The starting design was an 81-residue helical minibinder set against an IS200-like transposase from Algoriphagus, whose sequence here may cover only one domain. All structures and binding outcomes below were computed, not measured.

Target sequence: MRHSHSDIWTHLVFSTKGHKPSIDSLKVDIIKQGLGDFIASIPDQHGTFCVLVDHFHMLIKLPENLSVNQLAEQIQELISQRLRQEGFDPDTLEWDSDYHAHSVSLNRLSMEKSLIERQDIKHKEISLKEELKFLGL

Starting binder: SAQERFDAAVPRLFDLLLEAREKGLDAVEAYLEGREPEGYSPELREVMPVFSPEDLRDAMALFRAWWEGDPEAYGRAAARQ

A model of the two together, with the target as the first chain:
Amino acid sequence: MRHSHSDIWTHLVFSTKGHKPSIDSLKVDIIKQGLGDFIASIPDQHGTFCVLVDHFHMLIKLPENLSVNQLAEQIQELISQRLRQEGFDPDTLEWDSDYHAHSVSLNRLSMEKSLIERQDIKHKEISLKEELKFLGL
Amino acid sequence: SAQERFDAAVPRLFDLLLEAREKGLDAVEAYLEGREPEGYSPELREVMPVFSPEDLRDAMALFRAWWEGDPEAYGRAAARQ
Repeated sequence: MRHSHSDIWTHLVFSTKGHKPSIDSLKVDIIKQGLGDFIASIPDQHGTFCVLVDHFHMLIKLPENLSVNQLAEQIQELISQRLRQEGFDPDTLEWDSDYHAHSVSLNRLSMEKSLIERQDIKHKEISLKEELKFLGL
Repeated sequence: SAQERFDAAVPRLFDLLLEAREKGLDAVEAYLEGREPEGYSPELREVMPVFSPEDLRDAMALFRAWWEGDPEAYGRAAARQ
């Protein structure tokens, strides 16, 4: 019996409902740990993620037995379960009904991964720019 | 290996572009056009030749789309081959 092989990579983006900054520092840590554990459970996975206050990015190899929608549902359920385990009310964090997904070619994975891992740097600079605008500087 | 050198060069390039911003992008563009950019760092000069011109253009396009904060444009740039 022959084994099938697929090497399909997806970049997923999940936003909080209404793009509210609902992911505070404690929830960020819980979500990071859950996503890290999920990635570590998949053989030969080199995926990555970045969790922000109103969305997160995940670059991940699509498991051979899942559709993109099934993967997205598993990720959201994982996060919900981890938050409940830490005592958070289910209504504390709601996701936008829509998520974004696109494929990433194999020869561009290193670039995509590197930029996803640097999202927090970009958002620190945006936050500073917004504060300067508020102060009139 | 060549792949290992490429994989190591990618984060170096993006860190240098994050540090330099528009001057870094201008320097990469000048390099691709065969011009000597004013003031680009020795580190950027060291990193750029690791990439083919096509790879460097794609990295620039991806960085611009990413930096401008448009997730859909970023996704489209990442899907290019």

The binder laid helices 1 and 4 along a target helix running from about Arg108 to Glu125. Binder Phe6, Val10, Phe14, Ala59 and Leu62 surrounded target Met111, while binder Trp66 lay across target Leu115, Arg118, Gln119 and Lys122. Salt bridges joined binder Asp15 to target Arg118, binder Arg21 to target Glu125, and binder Asp55 and Asp58 to target Arg108. From binder helix 5, Tyr74 reached target Leu115 and, on the neighbouring sheet, target His11.

A59I+A78E scored far below the starting design. The model could not place this variant reliably, so its contacts were unknown. Binder Ala59 had rested against target Met111, where a branched isoleucine may not fit, and binder Ala78 had been near target Glu112, which could repel a glutamate. Either substitution could have been responsible.

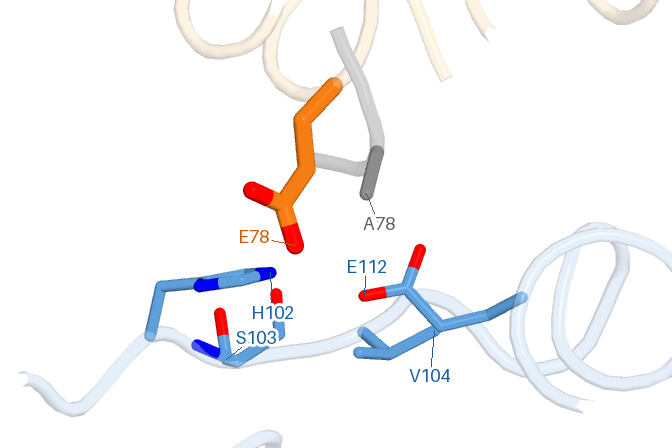
A78E overlaid on the earlier pose, with the old side chain in gray, the new one in orange, and target His102, Ser103, Val104 and Glu112 in blue. Throughout, dashed lines are the polar contacts of just the one model drawn; the description keeps to bonds found in a majority of the models.

P11D+P71L was predicted to be beneficial relative to the start and became the current lead. In binder helix 1, Pro11 had only grazed target Ser114 and Arg118. Aspartate hydrogen-bonded to the serine and formed a salt bridge with the arginine, which plausibly outweighed its proximity to negatively charged target Glu117. Binder position 71 made no lasting contact before or after, although removing prolines can also steady helices.

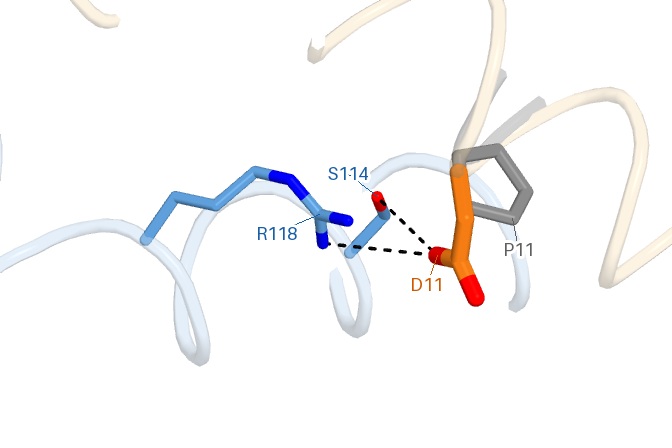
P11D with target Ser114 and Arg118.

With L18N+R80N, predicted affinity fell sharply from the current lead. Binder Leu18 had packed against target Arg118 and Ile121, and the polar asparagine held neither. The binder shifted, and its Arg21 lost the salt bridge to target Glu125. Binder loop position 80 had no persistent contact in either form, making the lost leucine the likelier cause.

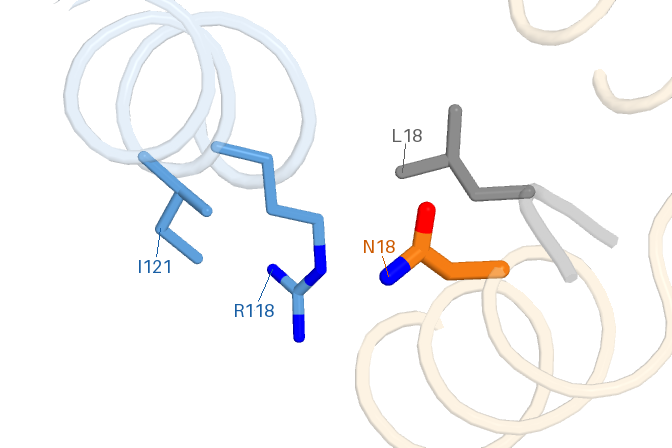
L18N with target Arg118 and Ile121.

D7K+D55L was predicted to be neutral and was not kept. At binder position 7, lysine traded a hydrogen bond to target Ser110 for packing along the target helix and a salt bridge to its Glu117, but came close to the like charge of its Arg118. Binder Leu55 settled against target Met111, while binder Gln3 and Trp66 lost hydrogen bonds. Gains and losses apparently cancelled.

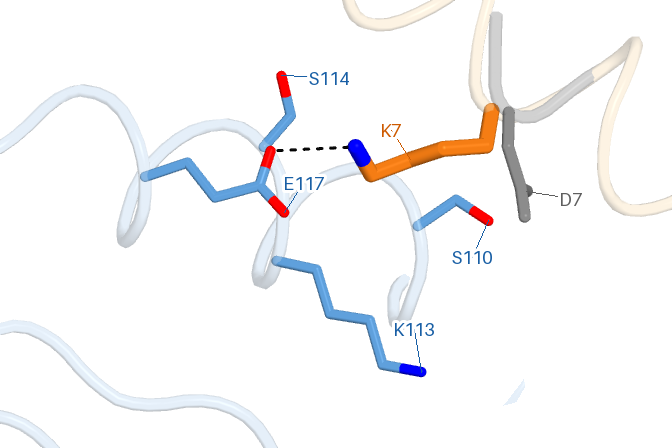
D7K with target Ser110, Lys113, Ser114 and Glu117.

The D7L+L62N design was much less likely to bind than the current lead, by the model. No dependable pose emerged. Leucine could not supply the side-chain hydrogen bond that binder Asp7 had offered target Ser110, and asparagine put a polar amide where binder Leu62 had covered target Met111 and Leu115, probably a poor match for that greasy surface.

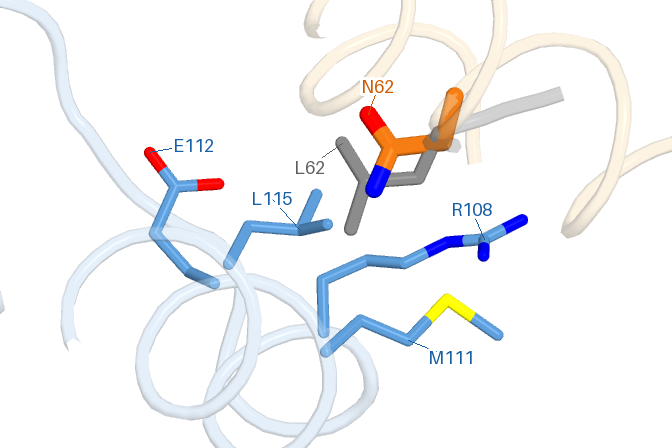
L62N with target Arg108, Met111, Glu112 and Leu115.

Predicted affinity rose with A77I+A78S, and both substitutions joined the current lead. Neither alanine in binder helix 5 had engaged the target steadily. Binder Ser78 now hydrogen-bonded to target Glu112 and paired backbone to backbone with target Ser105, whereas binder Ile77 only brushed target Arg108. The small hydroxyl side chain seemed to suit this polar site, although its effect was not isolated.

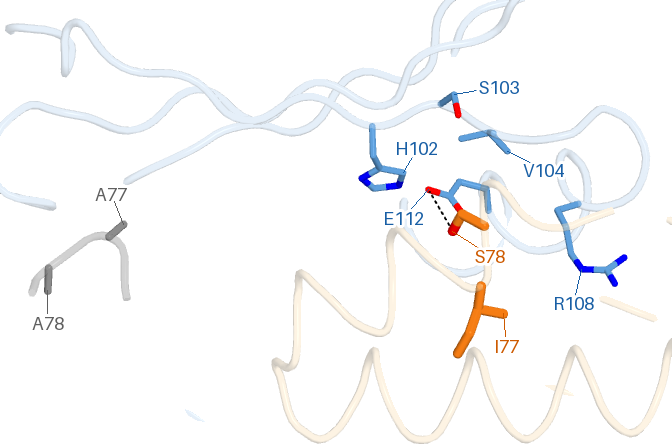
A78S and A77I with target His102, Ser103, Val104, Arg108 and Glu112, the old binder overlaid on the new pose.

D58Q+S78R was expected to reduce affinity. Binder Gln58 kept a hydrogen bond to target Arg108 but gave up the salt bridge. Binder Arg78 paired with target Glu112 and reached target His102 and Ser103, yet lost the backbone link to target Ser105. Binder Leu62, Leu71 and Tyr74 also lost packing, suggesting that the long arginine displaced its surroundings.

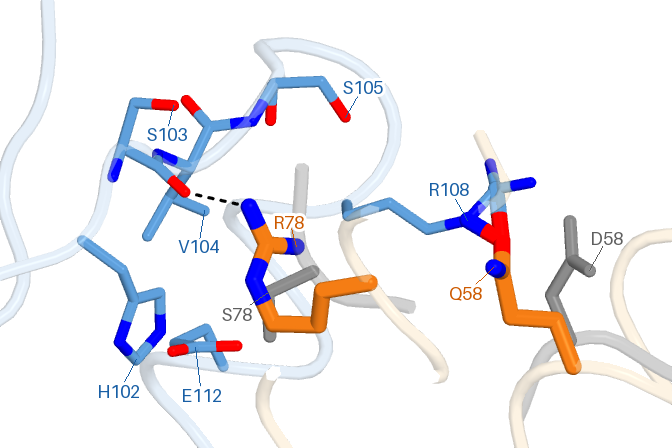
S78R and D58Q with target His102, Ser103, Ser105, Arg108 and Glu112.

F14L+L62I scored far below the current lead. Binder Leu14 retained the phenylalanine's partners, target Met111, Ser114 and Leu115, and added target Arg118. Binder Ile62 stayed on Met111 but no longer reached Leu115. These contacts hardly explained so large a drop, though the two aliphatic replacements may have filled the core less snugly.

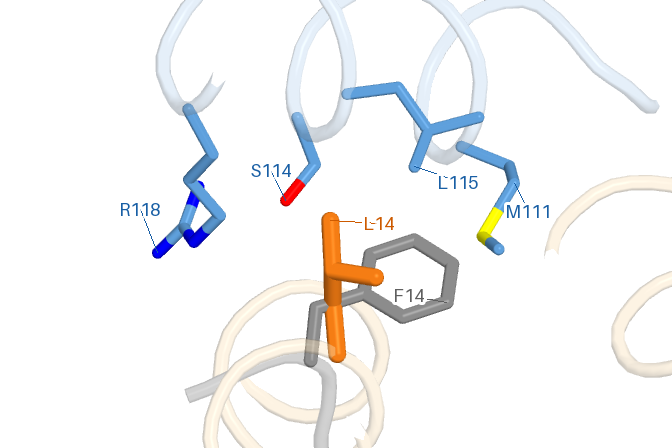
F14L with target Met111, Ser114, Leu115 and Arg118.

R21H+G69A left predicted affinity about unchanged, so the current lead stood. Both sites lay in binder loops. Histidine gave up the salt bridge to target Glu125, and alanine, like the glycine before it, merely skimmed target Lys122. That peripheral bridge may have mattered little, or new backbone hydrogen bonds from binder Ile77 and Arg80 to target Arg108 may have compensated.

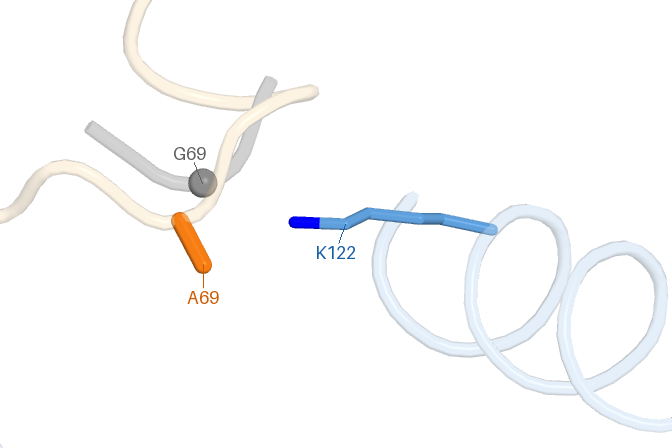
G69A with target Lys122.

W67Y+S78H was predicted to be deleterious. Binder Trp67 had leaned on target Lys122 and Glu125, and tyrosine replaced that packing with a hydrogen bond to the glutamate. Binder His78 still bonded to target Glu112 and added packing nearby, but both it and binder Arg80 lacked the earlier backbone bonds to target Ser105. As with arginine, extra bulk at position 78 may have prevented a close approach.

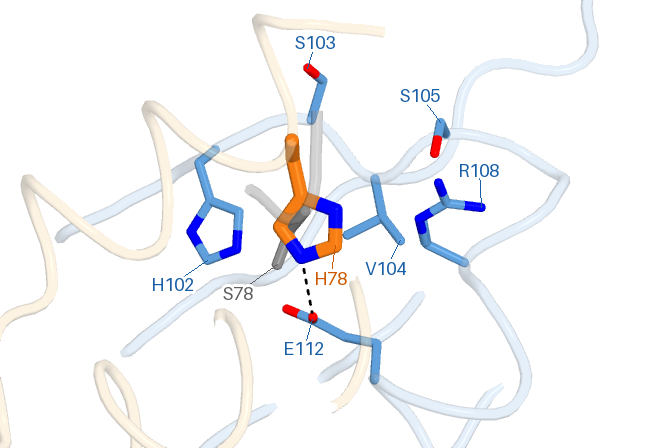
S78H with target His102, Val104, Ser105, Arg108 and Glu112.

Predicted affinity fell steeply with A59R+A79S. The model found no convincing placement for the binder. Its Ala79 had made only glancing contact with target Ser103 and Ser105, whereas its Ala59 had sat directly on target Met111. The resemblance to the design carrying A59I suggested that position 59 had little spare room.

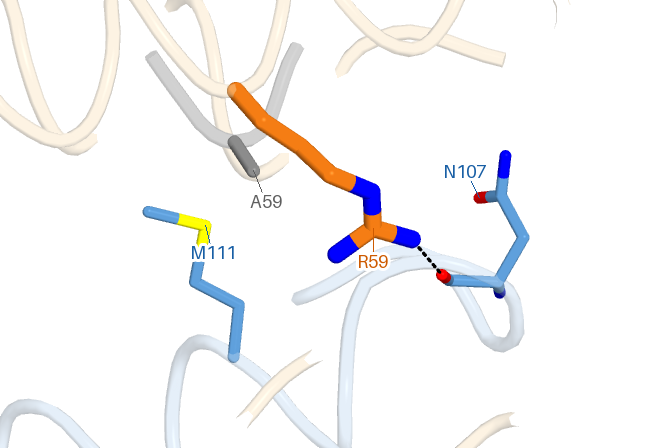
A59R with target Asn107 and Met111.

D11Q+W66V was expected to reduce affinity greatly. Neutral Gln11 on the binder lost the salt bridge to target Arg118 and the hydrogen bond to target Ser114. Binder Val66 still touched target Leu115 and kept its backbone bond to target Lys122, but lacked the tryptophan's broad packing over target Arg118, Gln119 and Lys122. Both changes thus loosened contact with the same arginine.

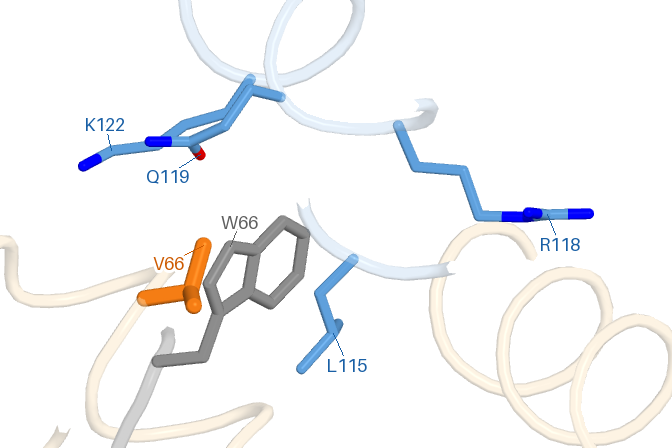
W66V with target Leu115, Arg118, Gln119 and Lys122.

F14Y+A79F scored below the current lead. Binder Tyr14 met the same target residues as phenylalanine had, and binder Phe79 gained packing on target Ser103, so the contacts offered no clear reason. Burying a hydroxyl beside target Met111 and Leu115 was one possible cost.

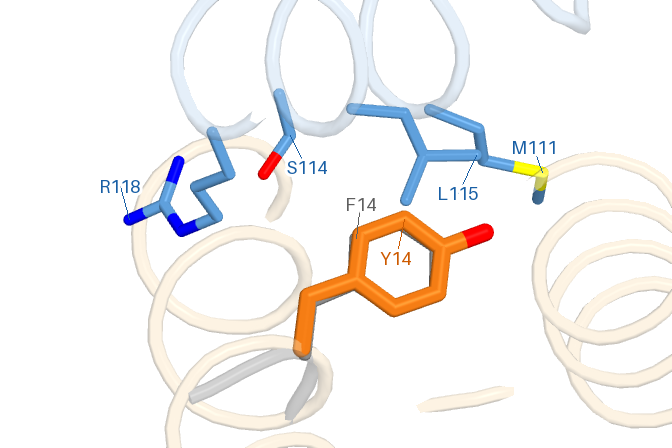
F14Y with target Met111, Ser114, Leu115 and Arg118.

F14Q+L71T was predicted to be strongly deleterious. No trustworthy complex was obtained. Binder Phe14 had covered the hydrophobic middle of the target helix, and binder Leu71 rested on target His100 in the current lead. Making both smaller and polar probably removed packing that held the binder in place.

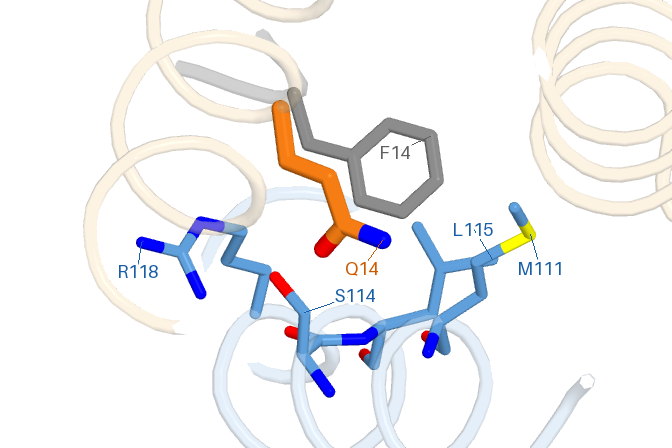
F14Q overlaid on the earlier pose, with target Met111, Ser114, Leu115 and Arg118.

The Y74F+A79S design was more likely to bind, by the model, and became the current lead. Binder Phe74 gave up the tyrosine's hydrogen bond to target Glu112 and its contact with target His11, but stayed against target His102, Glu112 and Leu115. Binder Ser79 packed against target Ser103 and made a backbone hydrogen bond to target Ser105, while binder Leu71 reached target Val13. Helix 5 appeared better seated on the sheet. The presence of A79S here also pointed to A59R as the problem in the earlier pairing.

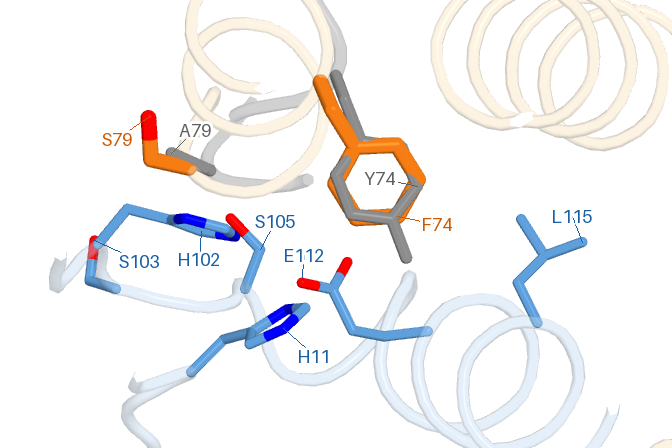
Y74F and A79S with target His11, His102, Ser103, Ser105, Glu112 and Leu115.

With F63V+G75Q, predicted affinity fell. Binder Val63 lost the phenylalanine's faint contact with target Leu115. Binder Gln75 packed against target His102 while binder Phe74 lost that contact, and binder Trp67 came off target Lys122. Glutamine may have crowded its neighbour, or the smaller valine may have weakened support within the binder.

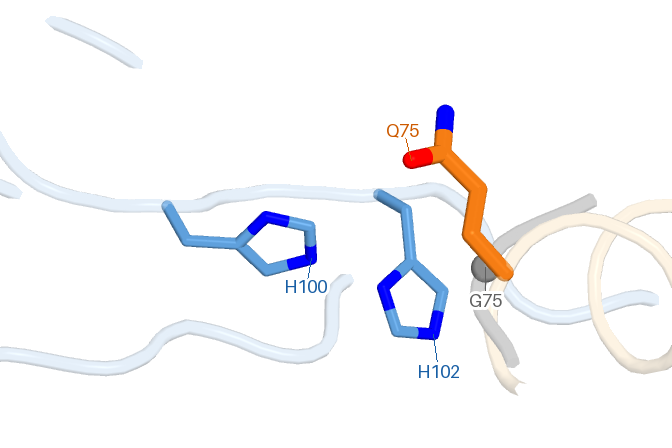
G75Q with target His100 and His102.

F14I+D55T scored below the current lead. Binder Ile14 touched target Ser114, Leu115 and Arg118 but no longer Met111, and binder Thr55 scarcely reached that methionine, against which Asp55 had packed. Thinner coverage of target Met111 was a plausible cause.

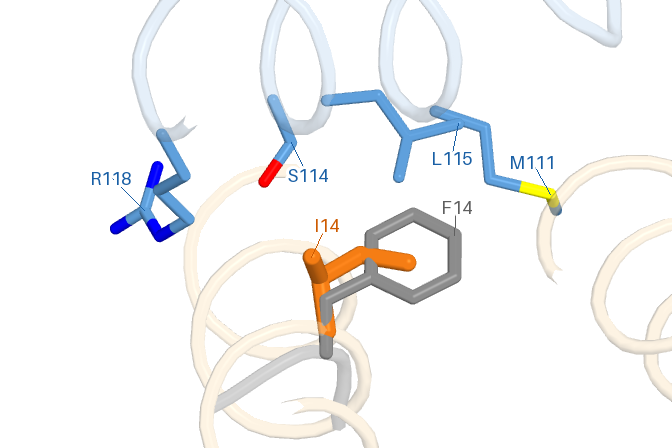
F14I with target Met111, Ser114, Leu115 and Arg118.

F74N+S79Q was expected to reduce affinity. Binder Asn74 lost the ring's packing on target His102, Glu112 and Leu115, and binder Gln79 left target Ser103 and Ser105 for marginal contact with target Asp96's neighbours Asp98 and Tyr99. The pose moved, and binder Leu71 lost target Val13 and His100, consistent with helix 5 slipping from its seat.

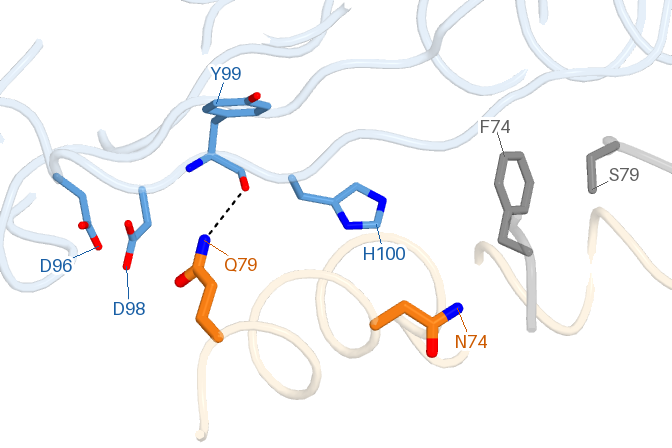
S79Q and F74N with target Asp96, Asp98, Tyr99 and His100, the old binder overlaid on the new pose.

The best design overall carried P11D+P71L+Y74F+A77I+A78S+A79S. Its predicted affinity was far above that of the start, and its interface was modelled with confidence.

Final binder: SAQERFDAAVDRLFDLLLEAREKGLDAVEAYLEGREPEGYSPELREVMPVFSPEDLRDAMALFRAWWEGDLEAFGRISSRQ

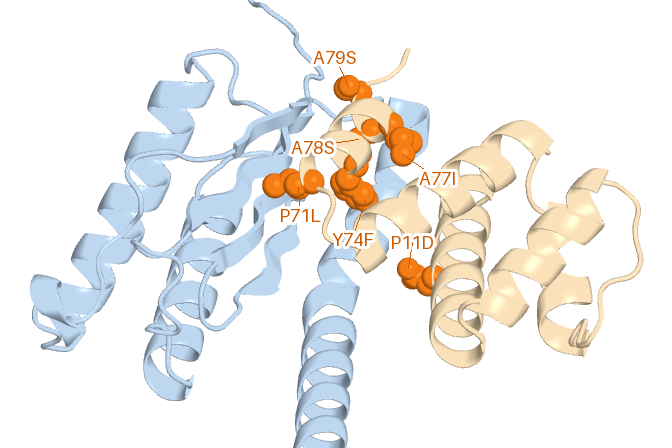
The whole final complex, with the target in pale blue, the binder in pale orange, and side chains that differ from the start as orange spheres.

The predictions favored a close hydrophobic fit around target Met111 and Leu115, built from binder Phe14, a small Ala59, Leu62 and the broad ring of Trp66. Around this core they favored acidic binder residues facing the target's arginines, with Asp11 at Arg118 and Asp58 at Arg108. On binder helix 5, they favored nonpolar Leu71 and Phe74 against the target sheet, followed by small serines at 78 and 79 whose backbones could bond to target Ser105. Binder positions 21 and 69 appeared more tolerant.

Because substitutions came in pairs, these individual preferences remained inferences. The predictions argued against replacing binder Phe14, even conservatively, enlarging positions 59 or 75, going beyond serine in size at 78 or 79, shrinking Trp66, neutralizing Asp11 or Asp58, or putting polar amides at 18, 62 or 74.